Side-chain changes in a minibinder against an Erysipelotrichaceae secreted protein

The target is a secreted protein from Erysipelotrichaceae, or possibly one domain of it.

Target sequence: MRKMIAAAAAMMLSFTVISAKGTTVHAEDAMGTGGRIYFNNGYSVALNWADPFDAYAVQSITDAQDSAVEESYGGSTLIADHNTQGFDVIKQYGVGSTMKIIDEQGNTTTYVCISYYPSVSWYNGIVTLPDGRDAWYGDSALWLKTCNSDGTNTVSYWTPLWY

Starting binder sequence: NKEEKLKEKIENLSEPFRKNLIEVIESMFDEEIYETSKAFKKKWKKVVESATIEDLRKLFPDYSEEELKEGLEYLKNDAGFLIIFLQFLARN

This is the structural model for those sequences.
Amino acid sequence: MRKMIAAAAAMMLSFTVISAKGTTVHAEDAMGTGGRIYFNNGYSVALNWADPFDAYAVQSITDAQDSAVEESYGGSTLIADHNTQGFDVIKQYGVGSTMKIIDEQGNTTTYVCISYYPSVSWYNGIVTLPDGRDAWYGDSALWLKTCNSDGTNTVSYWTPLWY
Amino acid sequence: NKEEKLKEKIENLSEPFRKNLIEVIESMFDEEIYETSKAFKKKWKKVVESATIEDLRKLFPDYSEEELKEGLEYLKNDAGFLIIFLQFLARN
Repeated sequence: MRKMIAAAAAMMLSFTVISAKGTTVHAEDAMGTGGRIYFNNGYSVALNWADPFDAYAVQSITDAQDSAVEESYGGSTLIADHNTQGFDVIKQYGVGSTMKIIDEQGNTTTYVCISYYPSVSWYNGIVTLPDGRDAWYGDSALWLKTCNSDGTNTVSYWTPLWY
Repeated sequence: NKEEKLKEKIENLSEPFRKNLIEVIESMFDEEIYETSKAFKKKWKKVVESATIEDLRKLFPDYSEEELKEGLEYLKNDAGFLIIFLQFLARN
């Protein structure tokens, strides 16, 4: 691996390098937390795990009130919900923002937003960056996603802050 | 503690760069402050304005000139890189 600055830059610019370690492996073992995600404006929503390839489960979870889908894909976790149920709130939280997830055991993890993409494609588990590259995964990657009215998606990439 | 260790790692940097980094570090460790993207990017721009190759050389004395220039370029062009940079320093 290259030196520290080069390695950090590679992680930021080449999520596909990190994701390539996991892109040939479907159905990663990561399970959802079963907890809640909290934003500082008072919005929160329960997290319910689904297999990303079970479209009925994903739809049922996102259609339910107070319910966002939590799914693992290629070593990363995606949390998504309809923009009409309150999850549109993620559009307020760009790079440098923080939020918290409290799991079923009461453990709190603070996350910080590393990248924010207000209008991108999300098809078949792939985020296409504005430069045409696919951004996908890093180790312990967490993605938040909701739809825009024009059919594109707002997505953001988060890491645990440290604690 | 992790905050103190991180501040120690930057203590020998030029005063403007060090002070601007401390502002970001203290925000990142304050669980009661909710950071917004606008407020973060304002602090990030101050960090960028004060960053020098000489400061990066102090942090990474074994890096080549080209590696240091690359790191400075990423810091200047990507606010998220500043977060990754500090997370890396805190871990190592």

Every structure described here, and every gain, loss or tie in binding, is a computed estimate rather than a measurement.

1. Here S37N+Q87N sharply lowers predicted binding relative to the starting design, which remains the current lead. In that design, binder Ser37 in helix 3 rests against target Gly94 and hydrogen bonds to the Val95 backbone. Binder Gln87 in helix 6 hydrogen bonds to target Thr159 and the backbone of Pro160 and Leu161, while lying against Trp162. Asparagine is bulkier than serine and shorter than glutamine, so it could spoil either arrangement. The variant cannot be placed reliably on the target, and neither change can be blamed alone.

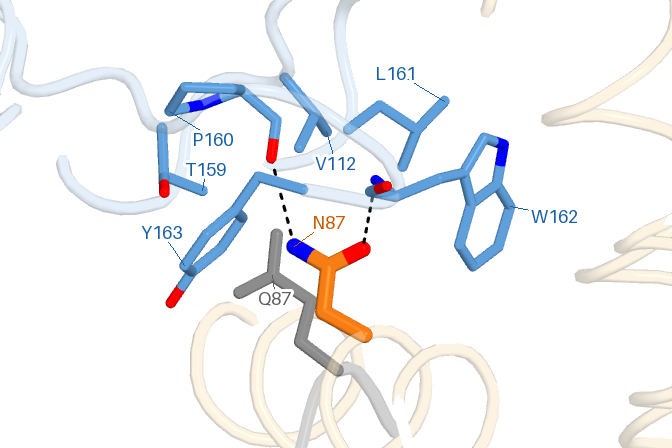
Q87N with target Thr159, Pro160, Leu161 and Trp162, showing the old side chain in gray, the new one in orange and target residues in blue. Only one of the repeated predictions is pictured each time, with dashes for its possible hydrogen bonds; the description keeps to bonds found in a majority of the models.

2. The predicted effect of F40S is reduced binding compared with the current lead. Binder Phe40 in helix 3 lays its ring over target Val95 and Gly96. Serine still touches Gly96 and adds a hydrogen bond to the Val95 backbone, but the binder shifts, and its Ser37 trades contacts with target Gly94 and Val95 for a backbone bond to Gln92. A small polar group seems a poor substitute for the ring's broad surface.

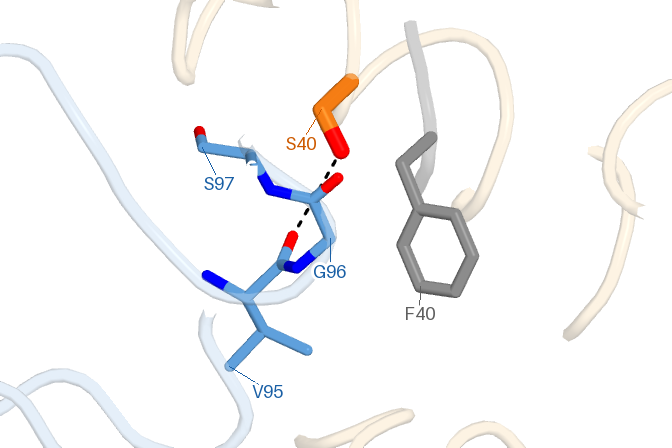
F40S beside target Val95, Gly96 and Ser97.

3. Predicted affinity for the Q87E variant goes down. Glutamate stays against target Trp162 and bonds to its backbone, but the hydrogen bonds to Thr159, Pro160 and Leu161 disappear, and binder Lys2 loses touch with target Trp162. The two side chains are nearly the same size, which points to chemistry as the cause: glutamine's amide can donate hydrogen bonds to backbone carbonyls, whereas a charged carboxylate can only accept them.

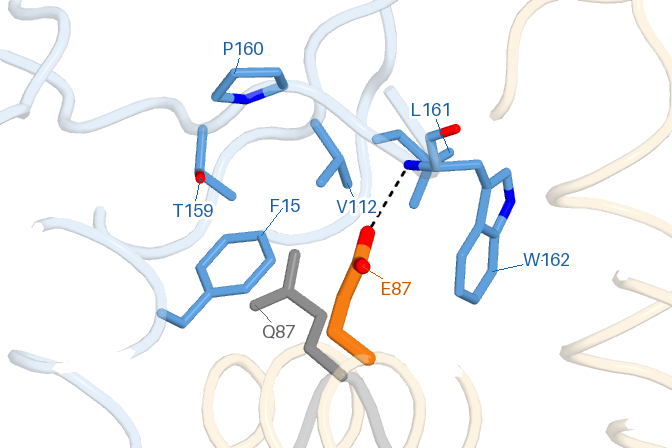
Q87E among target Val112, Thr159, Pro160, Leu161 and Trp162.

4. E35G makes modelled binding stronger, and this variant becomes the current lead. Binder Glu35, in the loop before helix 3, only grazes target Gly96, Ser97 and Thr98. With glycine there, the binder's main chain hydrogen bonds to both the backbone and the side chain of target Thr98. Glycine's small size and conformational freedom probably let the loop settle against this strand. The gain comes even though binder Tyr74 and Ile84 lose contact with target Ala9 and Ala8, respectively.

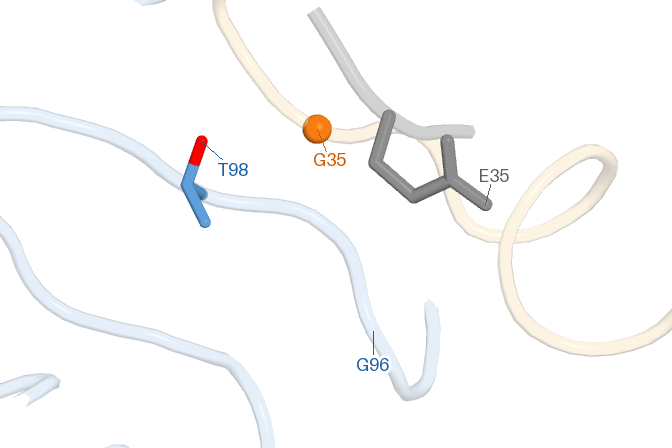
E35G next to target Gly96 and Thr98.

5. F29D+R91M is predicted to be highly detrimental to binding, relative to the current lead. Binder Phe29 in helix 2 presses against target Trp162, while aspartate finds no lasting partner. In helix 6, binder Arg91 lies along target Tyr163, while methionine turns to target Met12. The binder also moves, and its Tyr34 leaves target Phe39, Met99 and Lys100. Losing contacts with both terminal aromatic residues of the target is a plausible cause, although each change's share is unknown.

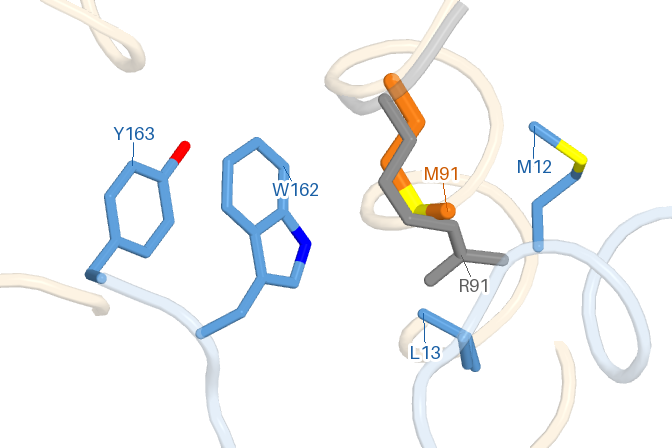
R91M with target Met12, Leu13, Trp162 and Tyr163.

6. According to the structural model, Y63W+D78N decreases binding to the target. Both positions lie in binder loops and contribute little in the current lead, where Tyr63 skims target Ile5 and Asp78 skims target Ile114. The larger tryptophan settles against target Lys3 and Met4, asparagine holds no stable contact, and binder Tyr34 loses target Phe39. Extra packing near the target's N-terminus apparently does not make up for whatever the pair costs.

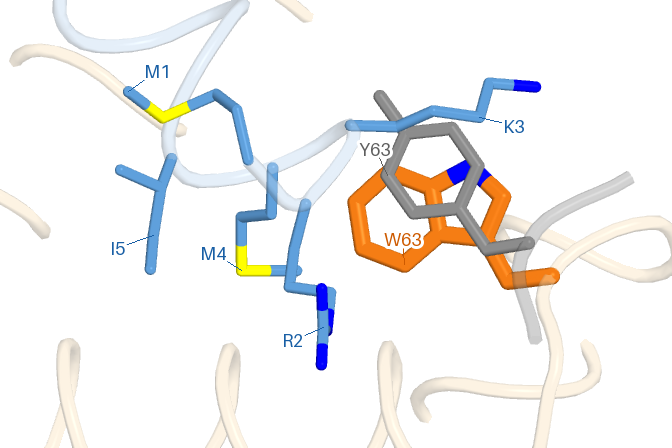
Y63W near the target segment from Met1 to Ile5.

7. Here M28L+A90L keeps predicted binding about steady, and neither change is carried forward. Leucine at binder position 28 in helix 2 covers target Leu161 and Trp162 as methionine does, and leucine at position 90 in helix 6 meets Trp162 as alanine does. These hydrophobic swaps appear tolerated but reach no new partners. Binder Gln87 loses its hydrogen bond to target Thr159, so that bond can go without a clear net penalty.

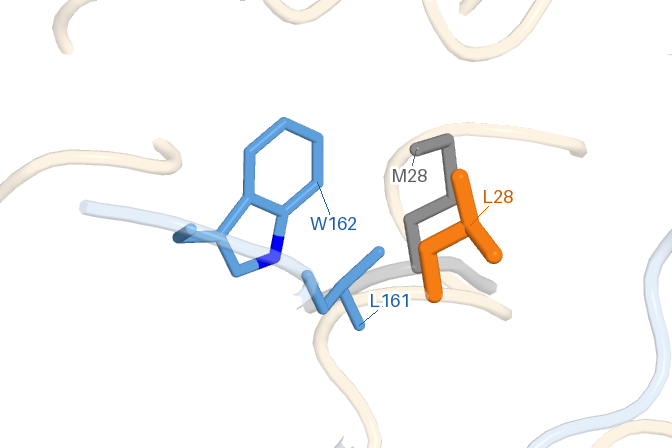
M28L beside target Leu161 and Trp162.

8. With I33A, computed binding is comparable to that of the current lead, which stays in place. Binder residue 33 sits in the loop between helices 2 and 3 and only brushes target Thr98, whether it is isoleucine or alanine. Elsewhere, binder Tyr63 picks up a contact with target Ala6. The branched side chain seems to add little to the interface.

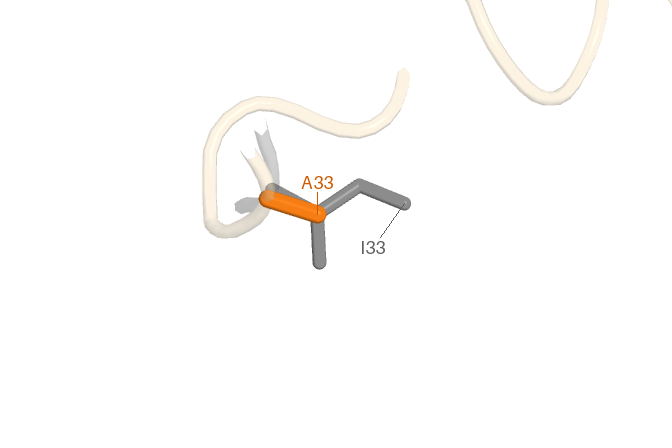
I33A, with no target residue near enough to be shown.

9. Predicted affinity for the F88A+R91F variant drops steeply. Binder position 88 in helix 6 has no persistent target contact as either phenylalanine or alanine. At position 91, phenylalanine gives up arginine's packing with target Tyr163 and scarcely reaches Trp162. The binder shifts, its Tyr34 loses target Phe39 and Met99, and its Gln87 loses the bond to target Thr159. Together with variant 5, this casts suspicion on replacing Arg91, though both variants carry a second change.

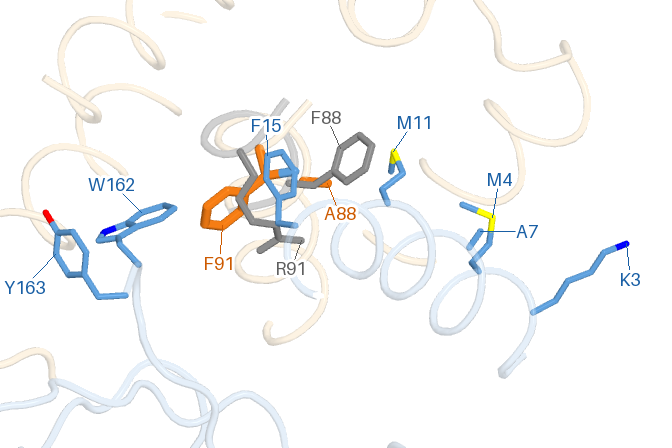
F88A+R91F with target residues including Met4, Met11, Phe15, Trp162 and Tyr163.

10. F40L makes predicted binding weaker. Leucine still sits on target Val95 and Gly96, so the local contacts look preserved. However, binder Tyr34 moves off target Phe39, Asn40 and Met99 and onto Gly96. Since serine and leucine both fall short at binder position 40, hydrophobic character alone seems insufficient. The ring's size and flat shape may help position the neighboring loop.

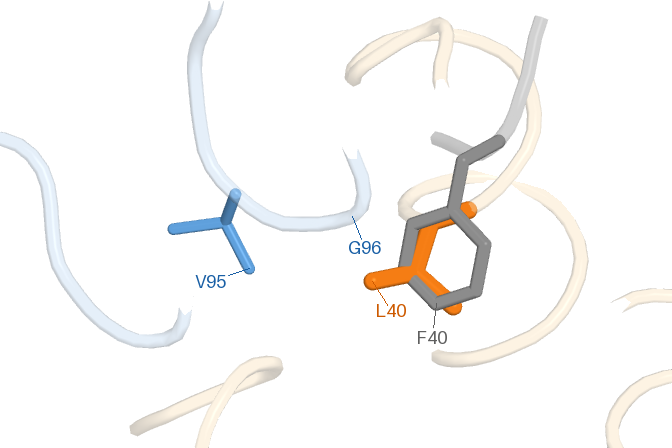
F40L over target Val95 and Gly96.

11. K2P is expected to be neutral for binding and is not kept. Binder Lys2, at the start of helix 1, has only a glancing contact with target Trp162 and Tyr163 in the current lead, and proline has no consistent one. There is probably little to lose here, and proline is generally easier to accommodate in the first turn of a helix than in its middle.

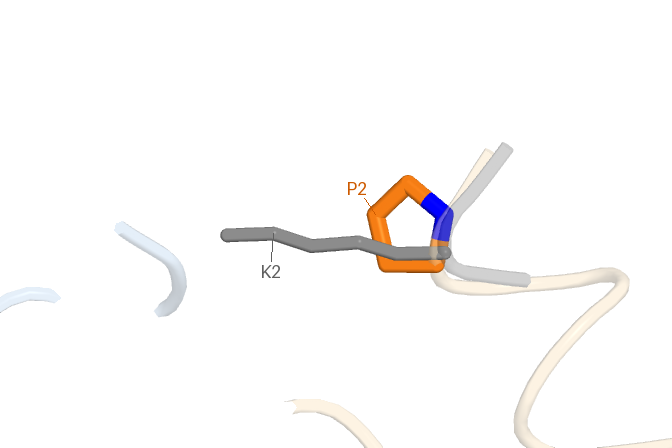
K2P, with the old binder overlaid on the new pose and no target residue close enough to draw.

12. In the structural model, E31M decreases binding. Binder Glu31, in the loop after helix 2, lightly touches target Lys100, while methionine lightly touches Thr110 and Leu161. New interactions appear, including a salt bridge from binder Asp62 to target Lys3 and hydrogen bonds from binder Met28 and Gln87 to target Trp162. Meanwhile, binder Gly35 loses its bond to the target Thr98 backbone, and binder Tyr34 and Gln87 lose target Phe39 and Thr159, respectively. The loop's fit against the strand may matter more than the additions.

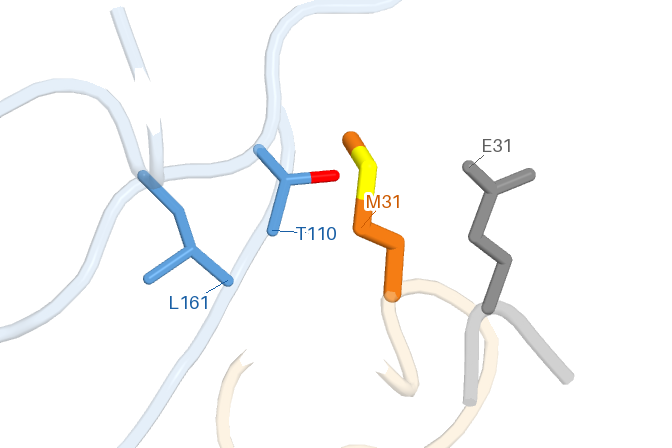
E31M near target Thr110 and Leu161.

13. Here L6F lowers predicted binding. Binder Leu6 in helix 1 sits at the edge of target Trp162, and the larger phenylalanine makes no sustained contact with the target. The bond from binder Gln87 to target Thr159 also goes, but variant 7 loses it without a clear cost, so the contacts do not fully explain this result.

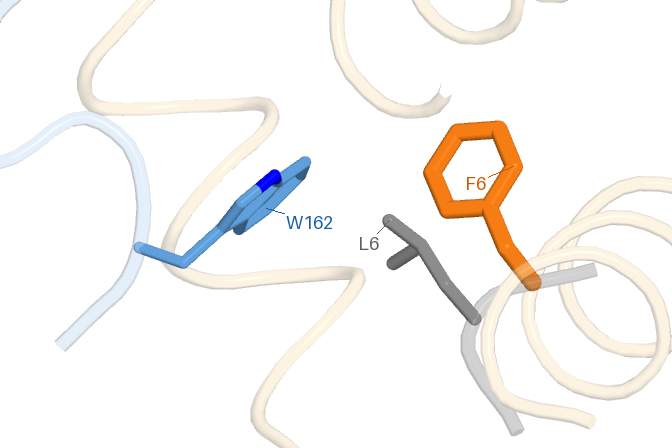
L6F with target Trp162.

14. The computed effect of M28Y+F88H is improved binding, and both changes join E35G in the current lead. Binder Tyr28 retains methionine's contacts with target Leu161 and Trp162, extends to Gly96, Thr98 and Val112, and hydrogen bonds to the Gly96 backbone. A ring tipped with a hydroxyl suits this mix of nonpolar side chains and accessible backbone. Binder Arg91 also gains a hydrogen bond to target Tyr163. Binder His88, like the phenylalanine it replaces, has no lasting target contact, so the visible gains center on Tyr28, but no variant separates the two changes.

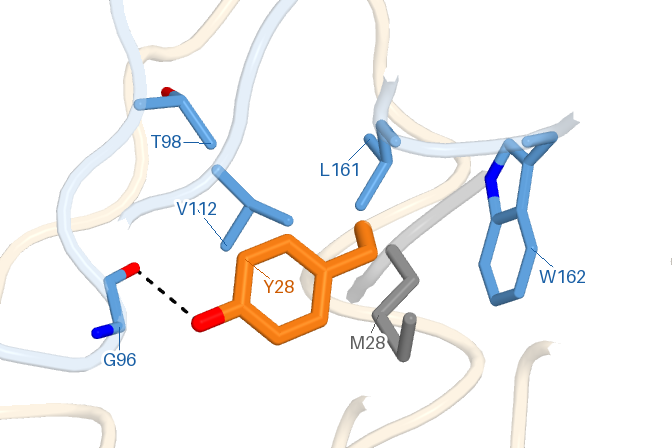
M28Y among target Gly96, Thr98, Val112, Leu161 and Trp162.

15. Predicted affinity for the E67Y variant stays about the same, leaving the current lead unchanged. Binder Glu67 in helix 5 lies against target Lys3, whereas tyrosine just reaches target Ala7 and Ala10. Binder Glu70 gains a hydrogen bond to the backbone of target Met4. This looks like an even exchange of minor contacts.

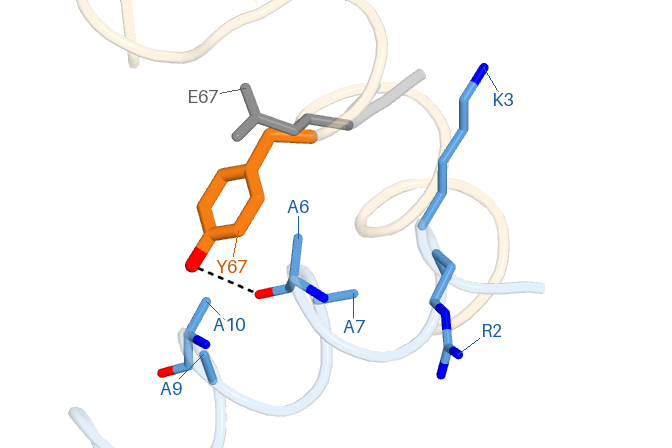
E67Y near target Lys3, Ala6, Ala7 and Ala10.

16. Y74E makes no appreciable difference to modelled binding and is not retained. Binder Tyr74 in helix 5 touches target Ala9 and Leu13 in the starting design but has no regular partner in the current lead. Glutamate merely grazes target Met1. The position's loose involvement probably explains why it accepts a charge in place of a ring.

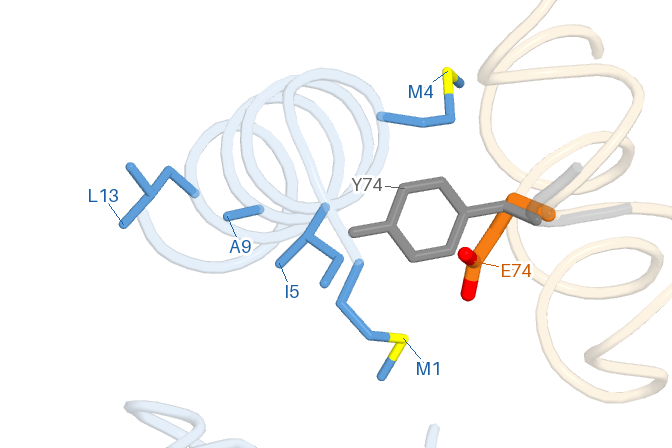
Y74E with target Met1, Met4, Ile5, Ala9 and Leu13.

17. D78N+R91K is predicted to be strongly detrimental to binding, so the current lead stands. Binder loop position 78 has no stable target contact before or after. Lys91 keeps the positive charge and the packing with target Tyr163 but lacks arginine's hydrogen bond to it, and binder Gly35 loses its bond to the side chain of target Thr98. Arginine's flat guanidinium group may supply something that charge alone cannot. However, D78N also appears in the unfavorable variant 6 and could share the blame.

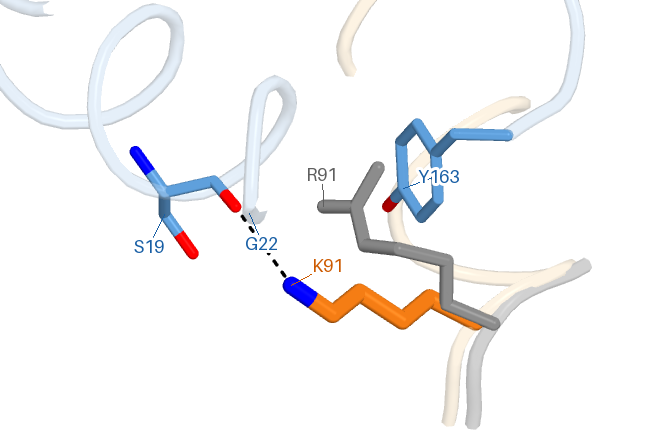
R91K with target Ser19, Gly22 and Tyr163.

The best design overall is variant 14, which carries M28Y+E35G+F88H. Its predicted binding is far better than that of the starting design, and its interface is modelled with confidence.

Final binder sequence: NKEEKLKEKIENLSEPFRKNLIEVIESYFDEEIYGTSKAFKKKWKKVVESATIEDLRKLFPDYSEEELKEGLEYLKNDAGFLIIFLQHLARN

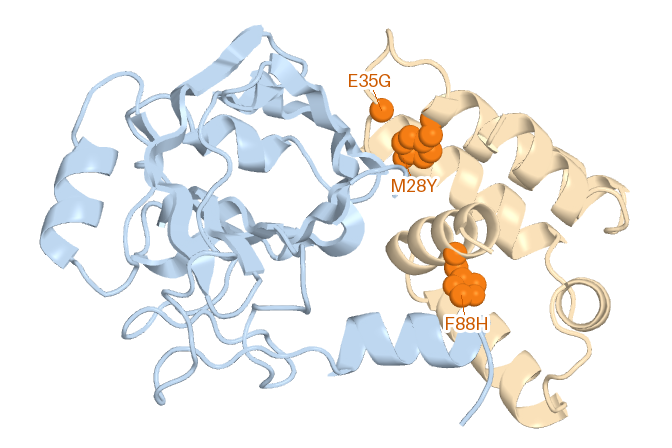
The whole final complex, with the target in pale blue, the binder in pale orange and the changed side chains of M28Y+E35G+F88H as orange spheres.

The predictions favor a binder that holds two neighboring parts of this target. One is the C-terminal stretch from Thr159 to Tyr163. There, binder Tyr28, Phe29 and Ala90 provide nonpolar surface around target Trp162, binder Gln87 offers a neutral amide long enough to reach the target backbone, and binder Arg91 both lies against and hydrogen bonds to target Tyr163. Close by, binder Ile83 and Ile84 cover target Val112, Ile114 and Met12, although neither isoleucine is varied.

The other part runs from target Gly94 to Lys100. Here the predictions favor glycine at binder position 35 for backbone pairing and phenylalanine at 40, in a design where the small, polar Ser37 bonds to target Val95 and binder Tyr34 rests on target Phe39 and Met99. Binder Tyr28 bridges the two parts.

The models argue against a carboxylate at binder position 87, smaller side chains at 40, methionine at 31 and phenylalanine at 6. Replacing Arg91 also looks risky, since every variant that does so is predicted to bind far worse, though always alongside another change. Binder positions 2, 33, 67 and 74 tolerate the substitutions tried, and added contacts with the target's N-terminal segment bring no predicted gain in these variants.